# Tuning a minibinder against a Pantoea LprI domain protein

The target was a lysozyme inhibitor LprI N-terminal domain-containing protein from Pantoea alhagi: MYKKWIVLLLLGVAGVMAWRYITHVDPDDQDYYSAILCGVVGKQNDNYAASMRNIIEGSNNEYALQRIRFNRIAAERAINAWETLPDAEKSTLAQDTNACQHALTALVVNP

The starting design was a 75-residue minibinder: PIIRRFKRRLERAYENLQEQYEEVSQFPRTRKTLEHLVMIEEYMENIRILMRIVDRLEKELEERGEYREIILELQ

Co-folded model of the target and the binder:
Amino acid sequence: MYKKWIVLLLLGVAGVMAWRYITHVDPDDQDYYSAILCGVVGKQNDNYAASMRNIIEGSNNEYALQRIRFNRIAAERAINAWETLPDAEKSTLAQDTNACQHALTALVVNP
Amino acid sequence: PIIRRFKRRLERAYENLQEQYEEVSQFPRTRKTLEHLVMIEEYMENIRILMRIVDRLEKELEERGEYREIILELQ
């Protein structure tokens, strides 16, 4: 009886550890993706994720020895944070990329 | 021919990297935006090295072409 409960507990702990590992975004990545998004929101574009991907992976070329990979989780967190902002605040932050980056990073950490 | 086509591809890649460098340099400075700039600089240096090699090869082929032309005229 209790052997089955021990197995379920171990599976639960393993599941939680795997989830934390898979969903963990390096704080440096959060700052980076916030910075990139803040550079994109001031421009006319319909798709922030695609614009961010183009900037991040656009330096990759056939002559590159190392390549930057797009972190979709980090990008979506930054975009979701941006979309929670009132339109008036969006207009203000689009004009000040440093303030924008700090605001988006804070929102991603404390949703 | 092939060398000239390759040289044009290198030039386009270099110009694209210059544009990206300027774009990324205007983003807020974070550890990773600075690392991105360093990586772009490394890619540009790699292309500069390739351009020097291509220029040397092109010069050697031109010299060989001049040599062949002289020989053909002597025949």
């Amino acid at each position: 009886m209790y052997k089955k409960w021990i197995v379920l507990l171990l599976l639960g702990v393993a599941g939680v550890m795997a989830w934390r590992y898979i969903t963990h975004v390096d704080p440096d990545d959060q700052d980076y993706y916030s910075a990139i998004l803040c550079g994109v929101v001031g421009k006319q574009n319909d798709n922030y994720a695609a614009s961010m991907r183009n900037i991040i992976e656009g330096s990759n070329n056939e002559y590159a020895l190392q390549r930057i990979r797009f972190n979709r989780i980090a990008a979506e967190r930054a975009i979701n944070a941006w979309e929670t902002l009132p339109d008036a605040e969006k207009s203000t932050l689009a004009q000040d990329t440093n303030a924008c980056q700090h605001a988006l990073t804070a929102l991603v950490v404390n949703p | 021919p092939i060398i000239r086509r390759f040289k044009r591809r290198l030039e386009r890649a270099y110009e694209n990297l210059q544009e990206q460098y300027e774009e990324v340099s205007q983003f807020p400075r974070t550890r990773k935006t600075l690392e991105h700039l360093v990586m772009i600089e490394e890619y540009m240096e790699n292309i500069r090295i390739l351009m020097r090699i291509v220029d040397r090869l092109e010069k050697e082929l031109e010299e060989r072409g001049e040599y062949r032309e002289i020989i053909l005229e002597l025949q």

The site combined a helical surface of the target, including Asp28, Asp29, Tyr32, Ile36 and Ile55, with a loop stretch from Gly58 to Ile68. The binder faced it with two helices and their connecting loop. All structures and outcomes here were computed, not measured. Mutations always refer to the binder, and each candidate was built from and compared with the current lead, initially the starting design.

1. The first candidate combined Leu17Ala, Lys32Trp and Ile40Met. Lys32, on the second helix, had lain against target Asp28, Asp29 and Tyr32, forming a salt bridge with Asp29; the other two only grazed the target loop. Computed binding fell sharply, and no reliable complex emerged. Losing a positive charge beside two aspartates is one plausible cause.

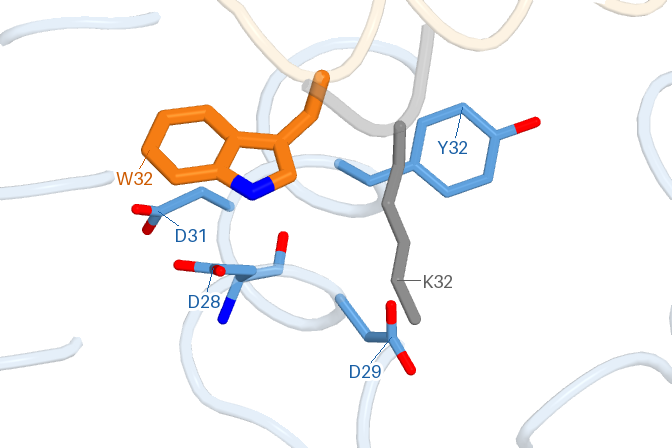
Lys32Trp beside target Asp28, Asp29 and Tyr32, with the old side chain gray, the new one orange and target residues blue. Only one of the repeated predictions is pictured each time, with dashes for its possible hydrogen bonds; some don't hold up in repeat predictions, and the text doesn't count them.

2. Next came Glu23Thr, Val24Glu and Ile47Arg. Glu23 had paired with target Lys43 and touched Ile55, which Val24 brushed, while Ile47 rested on target Tyr63. The candidate scored far below the lead, with no dependable placement. Putting charges at two greasy contacts may have been costly.

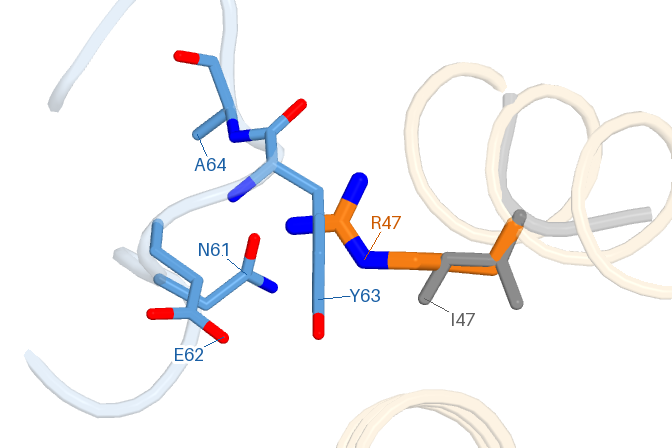
Ile47Arg, laid onto the earlier design's pose, near target Tyr63 and Ala64.

3. Arg9Met and Leu10Ile altered first-helix residues that had bridged to target Glu62 and leaned on Tyr63, respectively; Leu50Ile changed one with no steady contact. The calculation disfavored the set. Met9 reached Tyr63, but neither isoleucine held a contact. The missing salt bridge is a likely contributor.

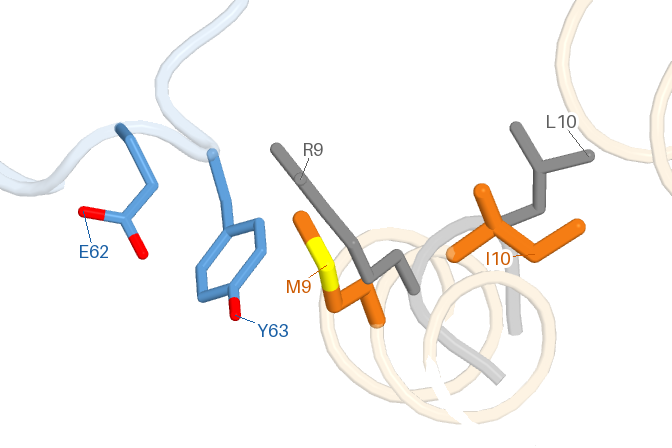
Arg9Met and Leu10Ile with target Glu62 and Tyr63.

4. Leu17Val and Ile40Phe, both at the fringe of target Ser59, came with Arg31Asn, which replaced the second-helix partner of target Asp28. Computed binding dropped steeply, leaving the binder's position uncertain. Asparagine cannot keep that salt bridge, though crowding by phenylalanine could also have mattered.

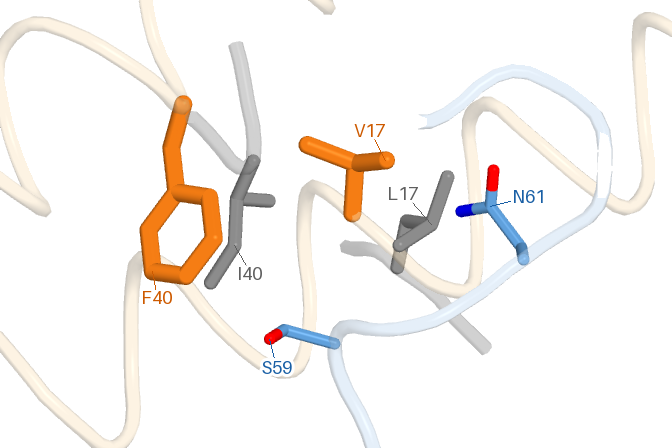
Leu17Val and Ile40Phe near target Ser59 and Asn61.

5. This candidate carried Leu10Phe, Glu23Asp and Arg31His, at positions that had met target Tyr63, Lys43 and Asp28, respectively. It scored below the lead. Phe10 kept its contact, but Asp23 lost hold and His31 only skimmed Asp28, while binder His36 left target Ile56. The shorter side chains apparently could not sustain either salt bridge.

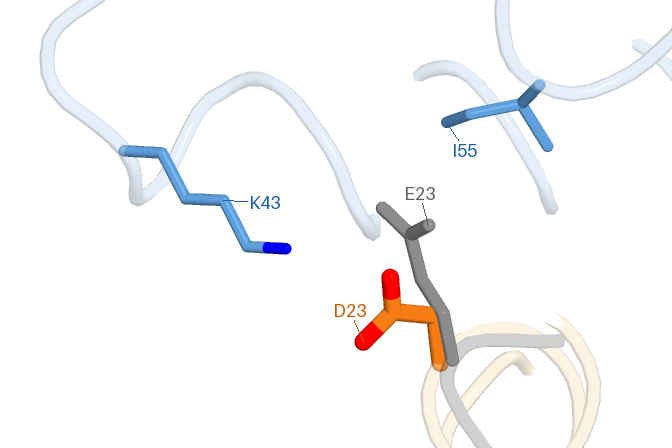
Glu23Asp with target Lys43 and Ile55.

6. Asn16Asp, Thr33Val and His36Tyr followed. Asn16 had brushed target Gly58, and Thr33 sat on Tyr32. His36, on the second helix, had hydrogen-bonded to target Tyr32 and Ser59 while nestling against Ile56 and Ile68. The combination was strongly disfavored and gave no trustworthy pose. Tyrosine may have been too large for the histidine's niche.

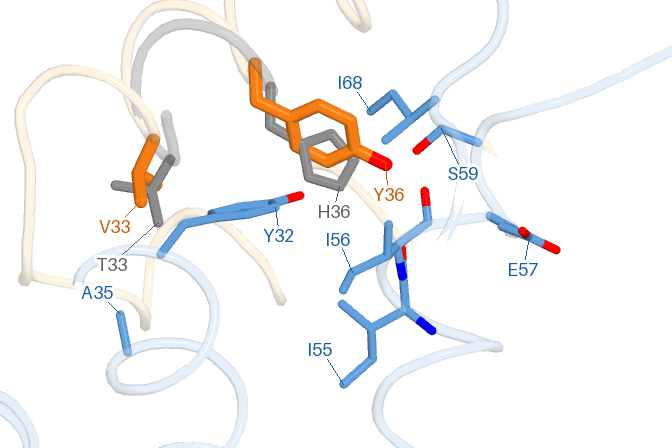
His36Tyr and Thr33Val, laid onto the earlier design's pose, among target Tyr32, Ile56, Ser59 and Ile68.

7. Phe27Ile changed a connecting-loop residue that had covered target Ile36, Gly39 and Ile55, and Leu50Ile one without a steady partner. Computed binding went down. Ile27 traded Gly39 for Ala35, and binder Pro28 lost target Asn98. The branched side chain may have shifted the loop, although its effect was not isolated.

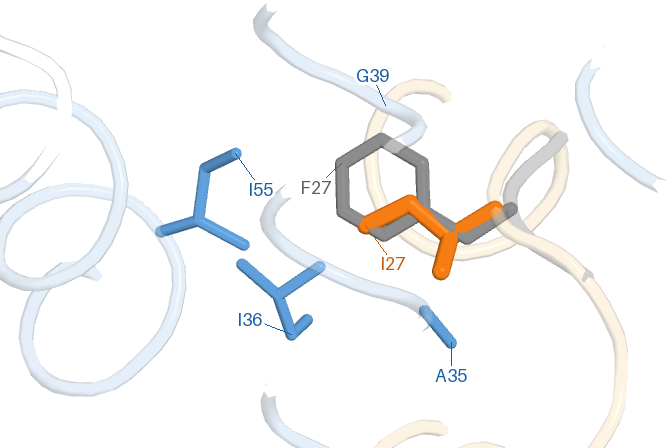
Phe27Ile against target Ala35, Ile36, Gly39 and Ile55.

8. Gln20Asn and Tyr43Asp changed one residue on each helix. Gln20 had hydrogen-bonded to the backbone of target Gly58; Tyr43 had bonded to that of Gln66 and lain on Ala64. The pair scored above the starting design and became the current lead. Asn20 bonded to the backbone at target Ile55 and Ser59, and Asp43 to that of Leu65, still touching Ala64. Short polar groups seemed to suit this exposed backbone.

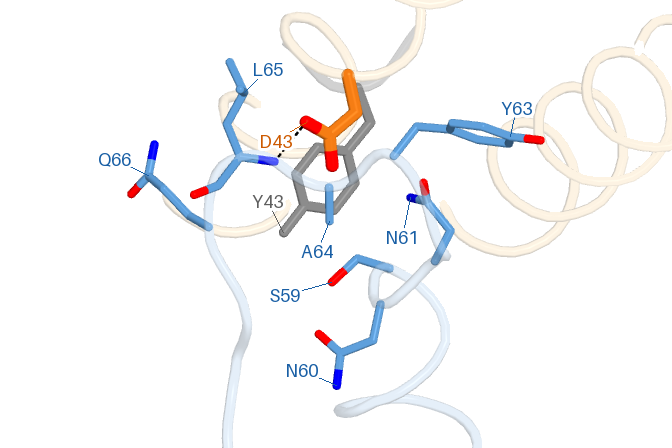
Tyr43Asp beside target Ala64, Leu65 and Gln66.

9. Arg9Val, Lys32Leu and Asn46Met replaced the salt-bridge partners of target Glu62 and Asp29, plus a residue grazing Leu65. Computed binding plunged, and the model found no convincing arrangement. As in the first candidate, an uncharged residue at binder position 32 accompanied a large loss, though here a second bridge was also removed.

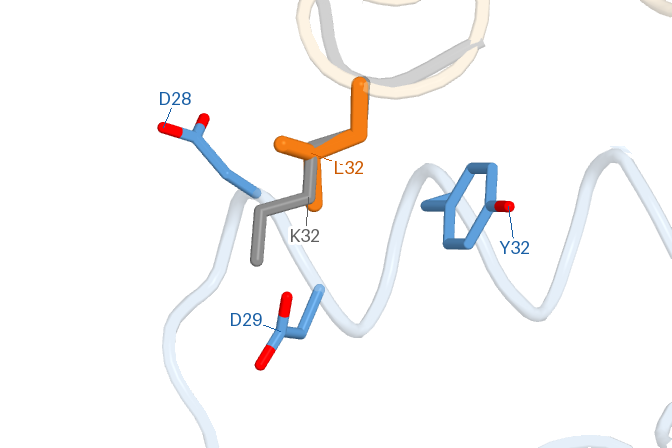
Lys32Leu facing target Asp28, Asp29 and Tyr32.

10. Asn20Thr, Thr30Val and Leu50Phe were tried together. Asn20 had held the target backbone, the binder loop's Thr30 had touched target Asp31, and Leu50 had brushed Tyr63. The calculation disfavored them. Val30 moved to target Ala35 and Gln101, while Phe50 and binder Ile47 were both off Tyr63. Thr20 made no backbone bonds, which probably contributed.

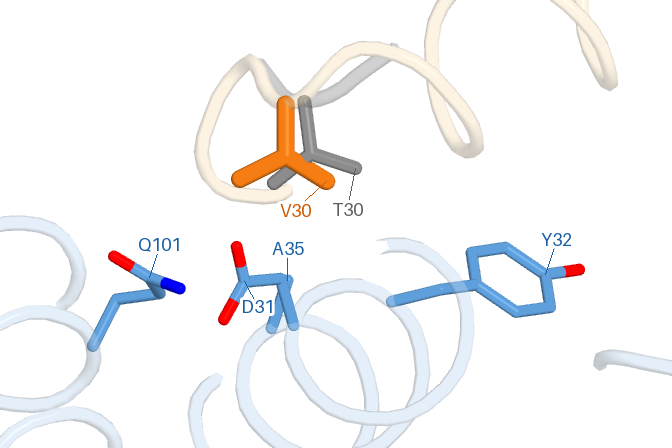
Thr30Val among target Asp31, Tyr32, Ala35 and Gln101.

11. Leu10Ile, at a contact with target Tyr63, was paired with Asn46Tyr, at the edge of Leu65. Computed binding was essentially unchanged, so the lead stayed. Ile10 kept Tyr63 and Tyr46 settled on Leu65. The added contact brought no evident gain, and isoleucine looked tolerable at position 10.

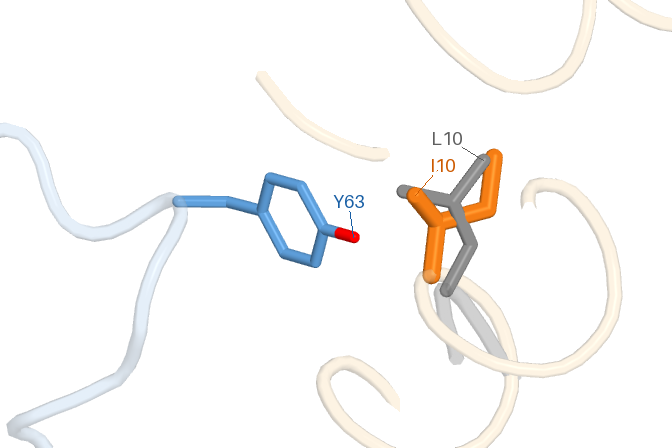
Leu10Ile next to target Tyr63.

12. Asn20Gln restored the original residue at the backbone-bonding position, while Pro28Leu replaced a loop residue seated on target Ala35, Thr97, Asn98 and Gln101. The result scored far below the lead, without a credible pose. Since glutamine had allowed one in the starting design, suspicion falls on losing proline, whose rigid ring may shape the loop.

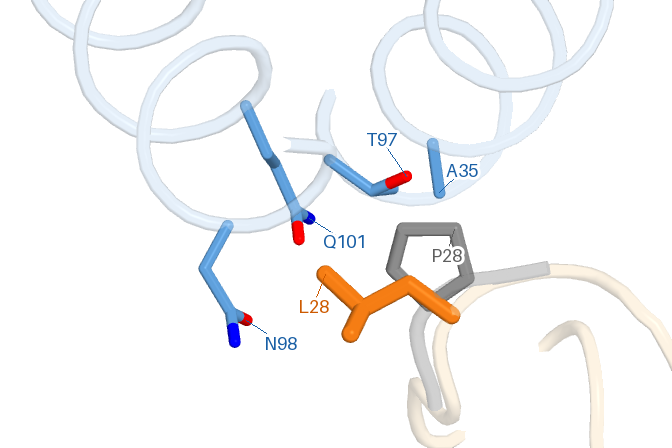
Pro28Leu with target Ala35, Thr97, Asn98 and Gln101.

13. Phe27Val changed the residue over target Ile36, Gly39 and Ile55, and Glu42Thr one that skimmed Gln66. The candidate scored about level with the lead and was not kept. Val27 touched only Ile36, Thr42 grazed Leu65, and binder Glu23 lost its salt bridge, while His36 gained a bond to target Ser59. Evidently position 27 did not require an aromatic ring.

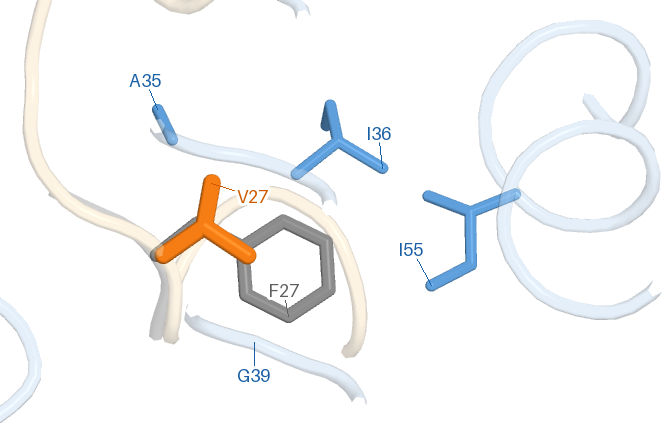
Phe27Val near target Ala35, Ile36, Gly39 and Ile55.

14. Ile47Val shortened a second-helix contact with target Tyr63; Ile2Val and Arg64His changed residues with no steady partner. Computed binding declined. Val47 still touched Tyr63, joined by binder Leu50, but Asn20 lost its backbone bond to target Ser59. The contacts do not reveal which mutation was responsible.

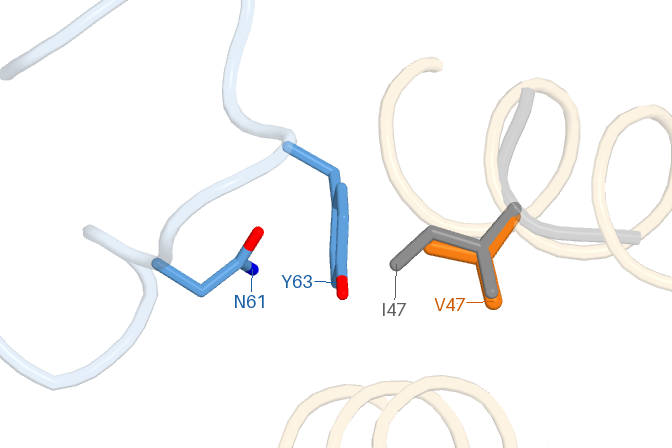
Ile47Val beside target Asn61 and Tyr63.

15. Phe6Glu and Phe27Met replaced two aromatic rings, one on the first helix against target Tyr63, the other over Ile36, Gly39 and Ile55. The calculation favored this candidate, making it the current lead. Glu6 hydrogen-bonded to Tyr63, despite the like charge of nearby target Glu62, and Met27 preserved the phenylalanine's contacts. Binder Asn46 gained target Leu65, while Glu23 let go of Lys43 and Ile55. Either the new bond or methionine's flexible fit could explain the gain.

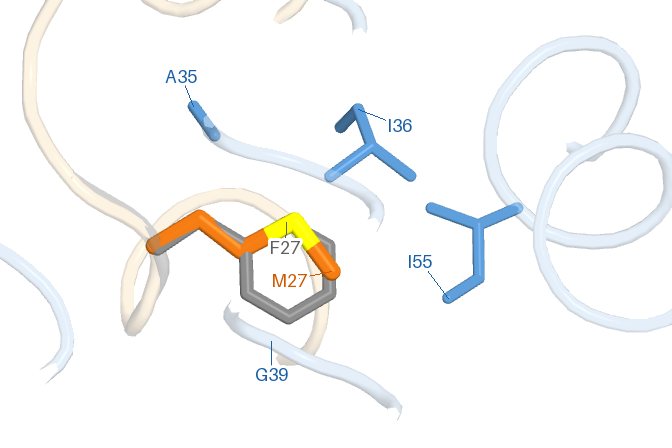
Phe27Met against target Ala35, Ile36, Gly39 and Ile55.

16. Arg9Asn, Leu17Val and Asp43Arg changed the partner of target Glu62, a contact with Ser59, and the bond to Leu65's backbone. Computed binding went down. Val17 kept Ser59, and Arg43 bonded to target Ser59, Asn60 and Gln66, but Asn9 formed no salt bridge. Binder Lys32, Met39 and Asn46 also lost some packing. The new hydrogen bonds apparently did not repay those losses.

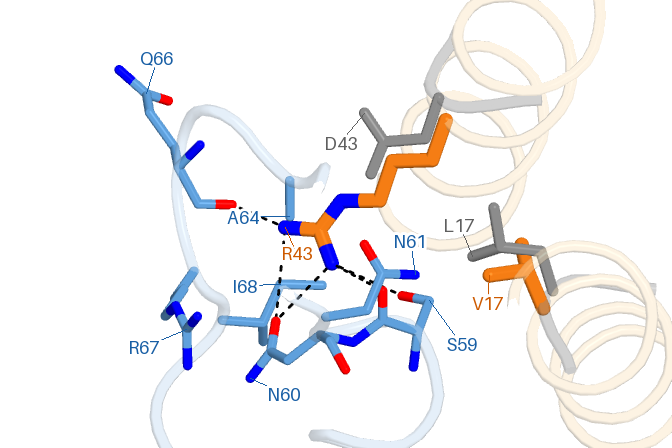
Asp43Arg and Leu17Val near target Ser59, Asn60, Ala64, Gln66 and Ile68.

17. Ala13Ser altered a small first-helix residue against target Tyr63, and Asp43Tyr reverted the residue bonded to Leu65's backbone. The pair scored below the lead. Ser13 kept its contact and Tyr43 returned to Gln66's backbone, but binder Met39, Asn46 and Ile47 lost packing on the target loop. Tyrosine's bulk may have held the second helix away.

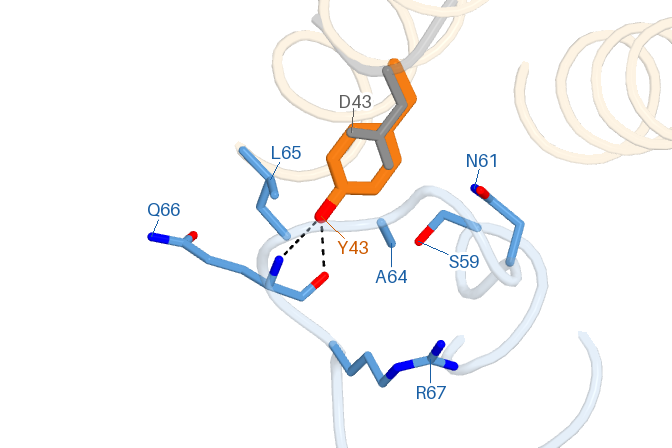
Asp43Tyr beside target Ala64, Leu65 and Gln66.

18. Pro1Ser, Arg9Lys and Leu50Lys changed the free N-terminus, the salt bridge to target Glu62, and a contact with Tyr63. Computed binding went up, and this became the current lead. Lys9 retained the bridge, and Lys50 still lay on Tyr63. With the same partners before and after, the contacts leave the gain unexplained.

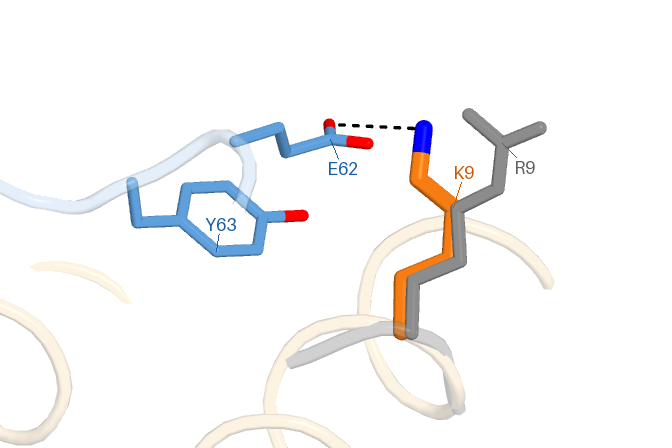
Arg9Lys with target Glu62 and Tyr63.

That last candidate was the best overall, scoring far above the start with a confidently predicted interface. It carried Pro1Ser, Phe6Glu, Arg9Lys, Gln20Asn, Phe27Met, Tyr43Asp and Leu50Lys.

Its sequence was: SIIRREKRKLERAYENLQENYEEVSQMPRTRKTLEHLVMIEEDMENIRIKMRIVDRLEKELEERGEYREIILELQ

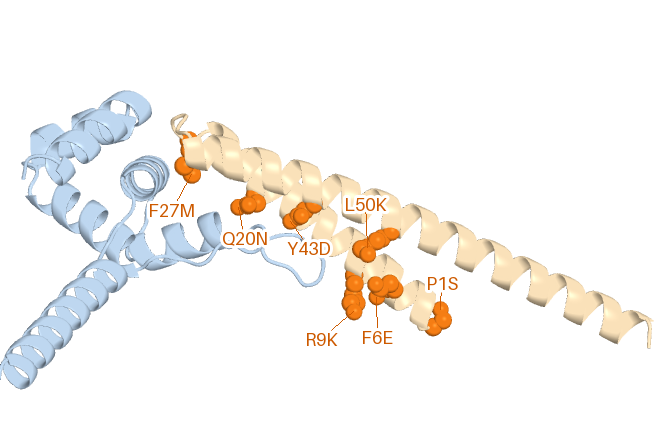
The final complex, with the target pale blue, the binder pale orange and side chains that differ from the start as orange spheres.

Because mutations came in groups, lessons about single positions remain inferences. The predictions favor positive side chains at binder positions 9, 31 and 32, facing target Glu62, Asp28 and Asp29; every candidate that gave up one of these charges scored lower. Along the target loop's backbone, they favor the short polar pair Asn20 and Asp43. Target Tyr63 was best surrounded by binder Leu10, Ala13, Ile47 and Lys50, with a hydrogen bond from Glu6.

On the target's helical surface, the predictions favor a hydrophobic residue at binder position 27, methionine in the best design, with Pro28 beside it and His36 bonded to target Tyr32. The changes to avoid are neutralizing the three positive charges, replacing Pro28, enlarging His36 and putting bulky side chains at position 43.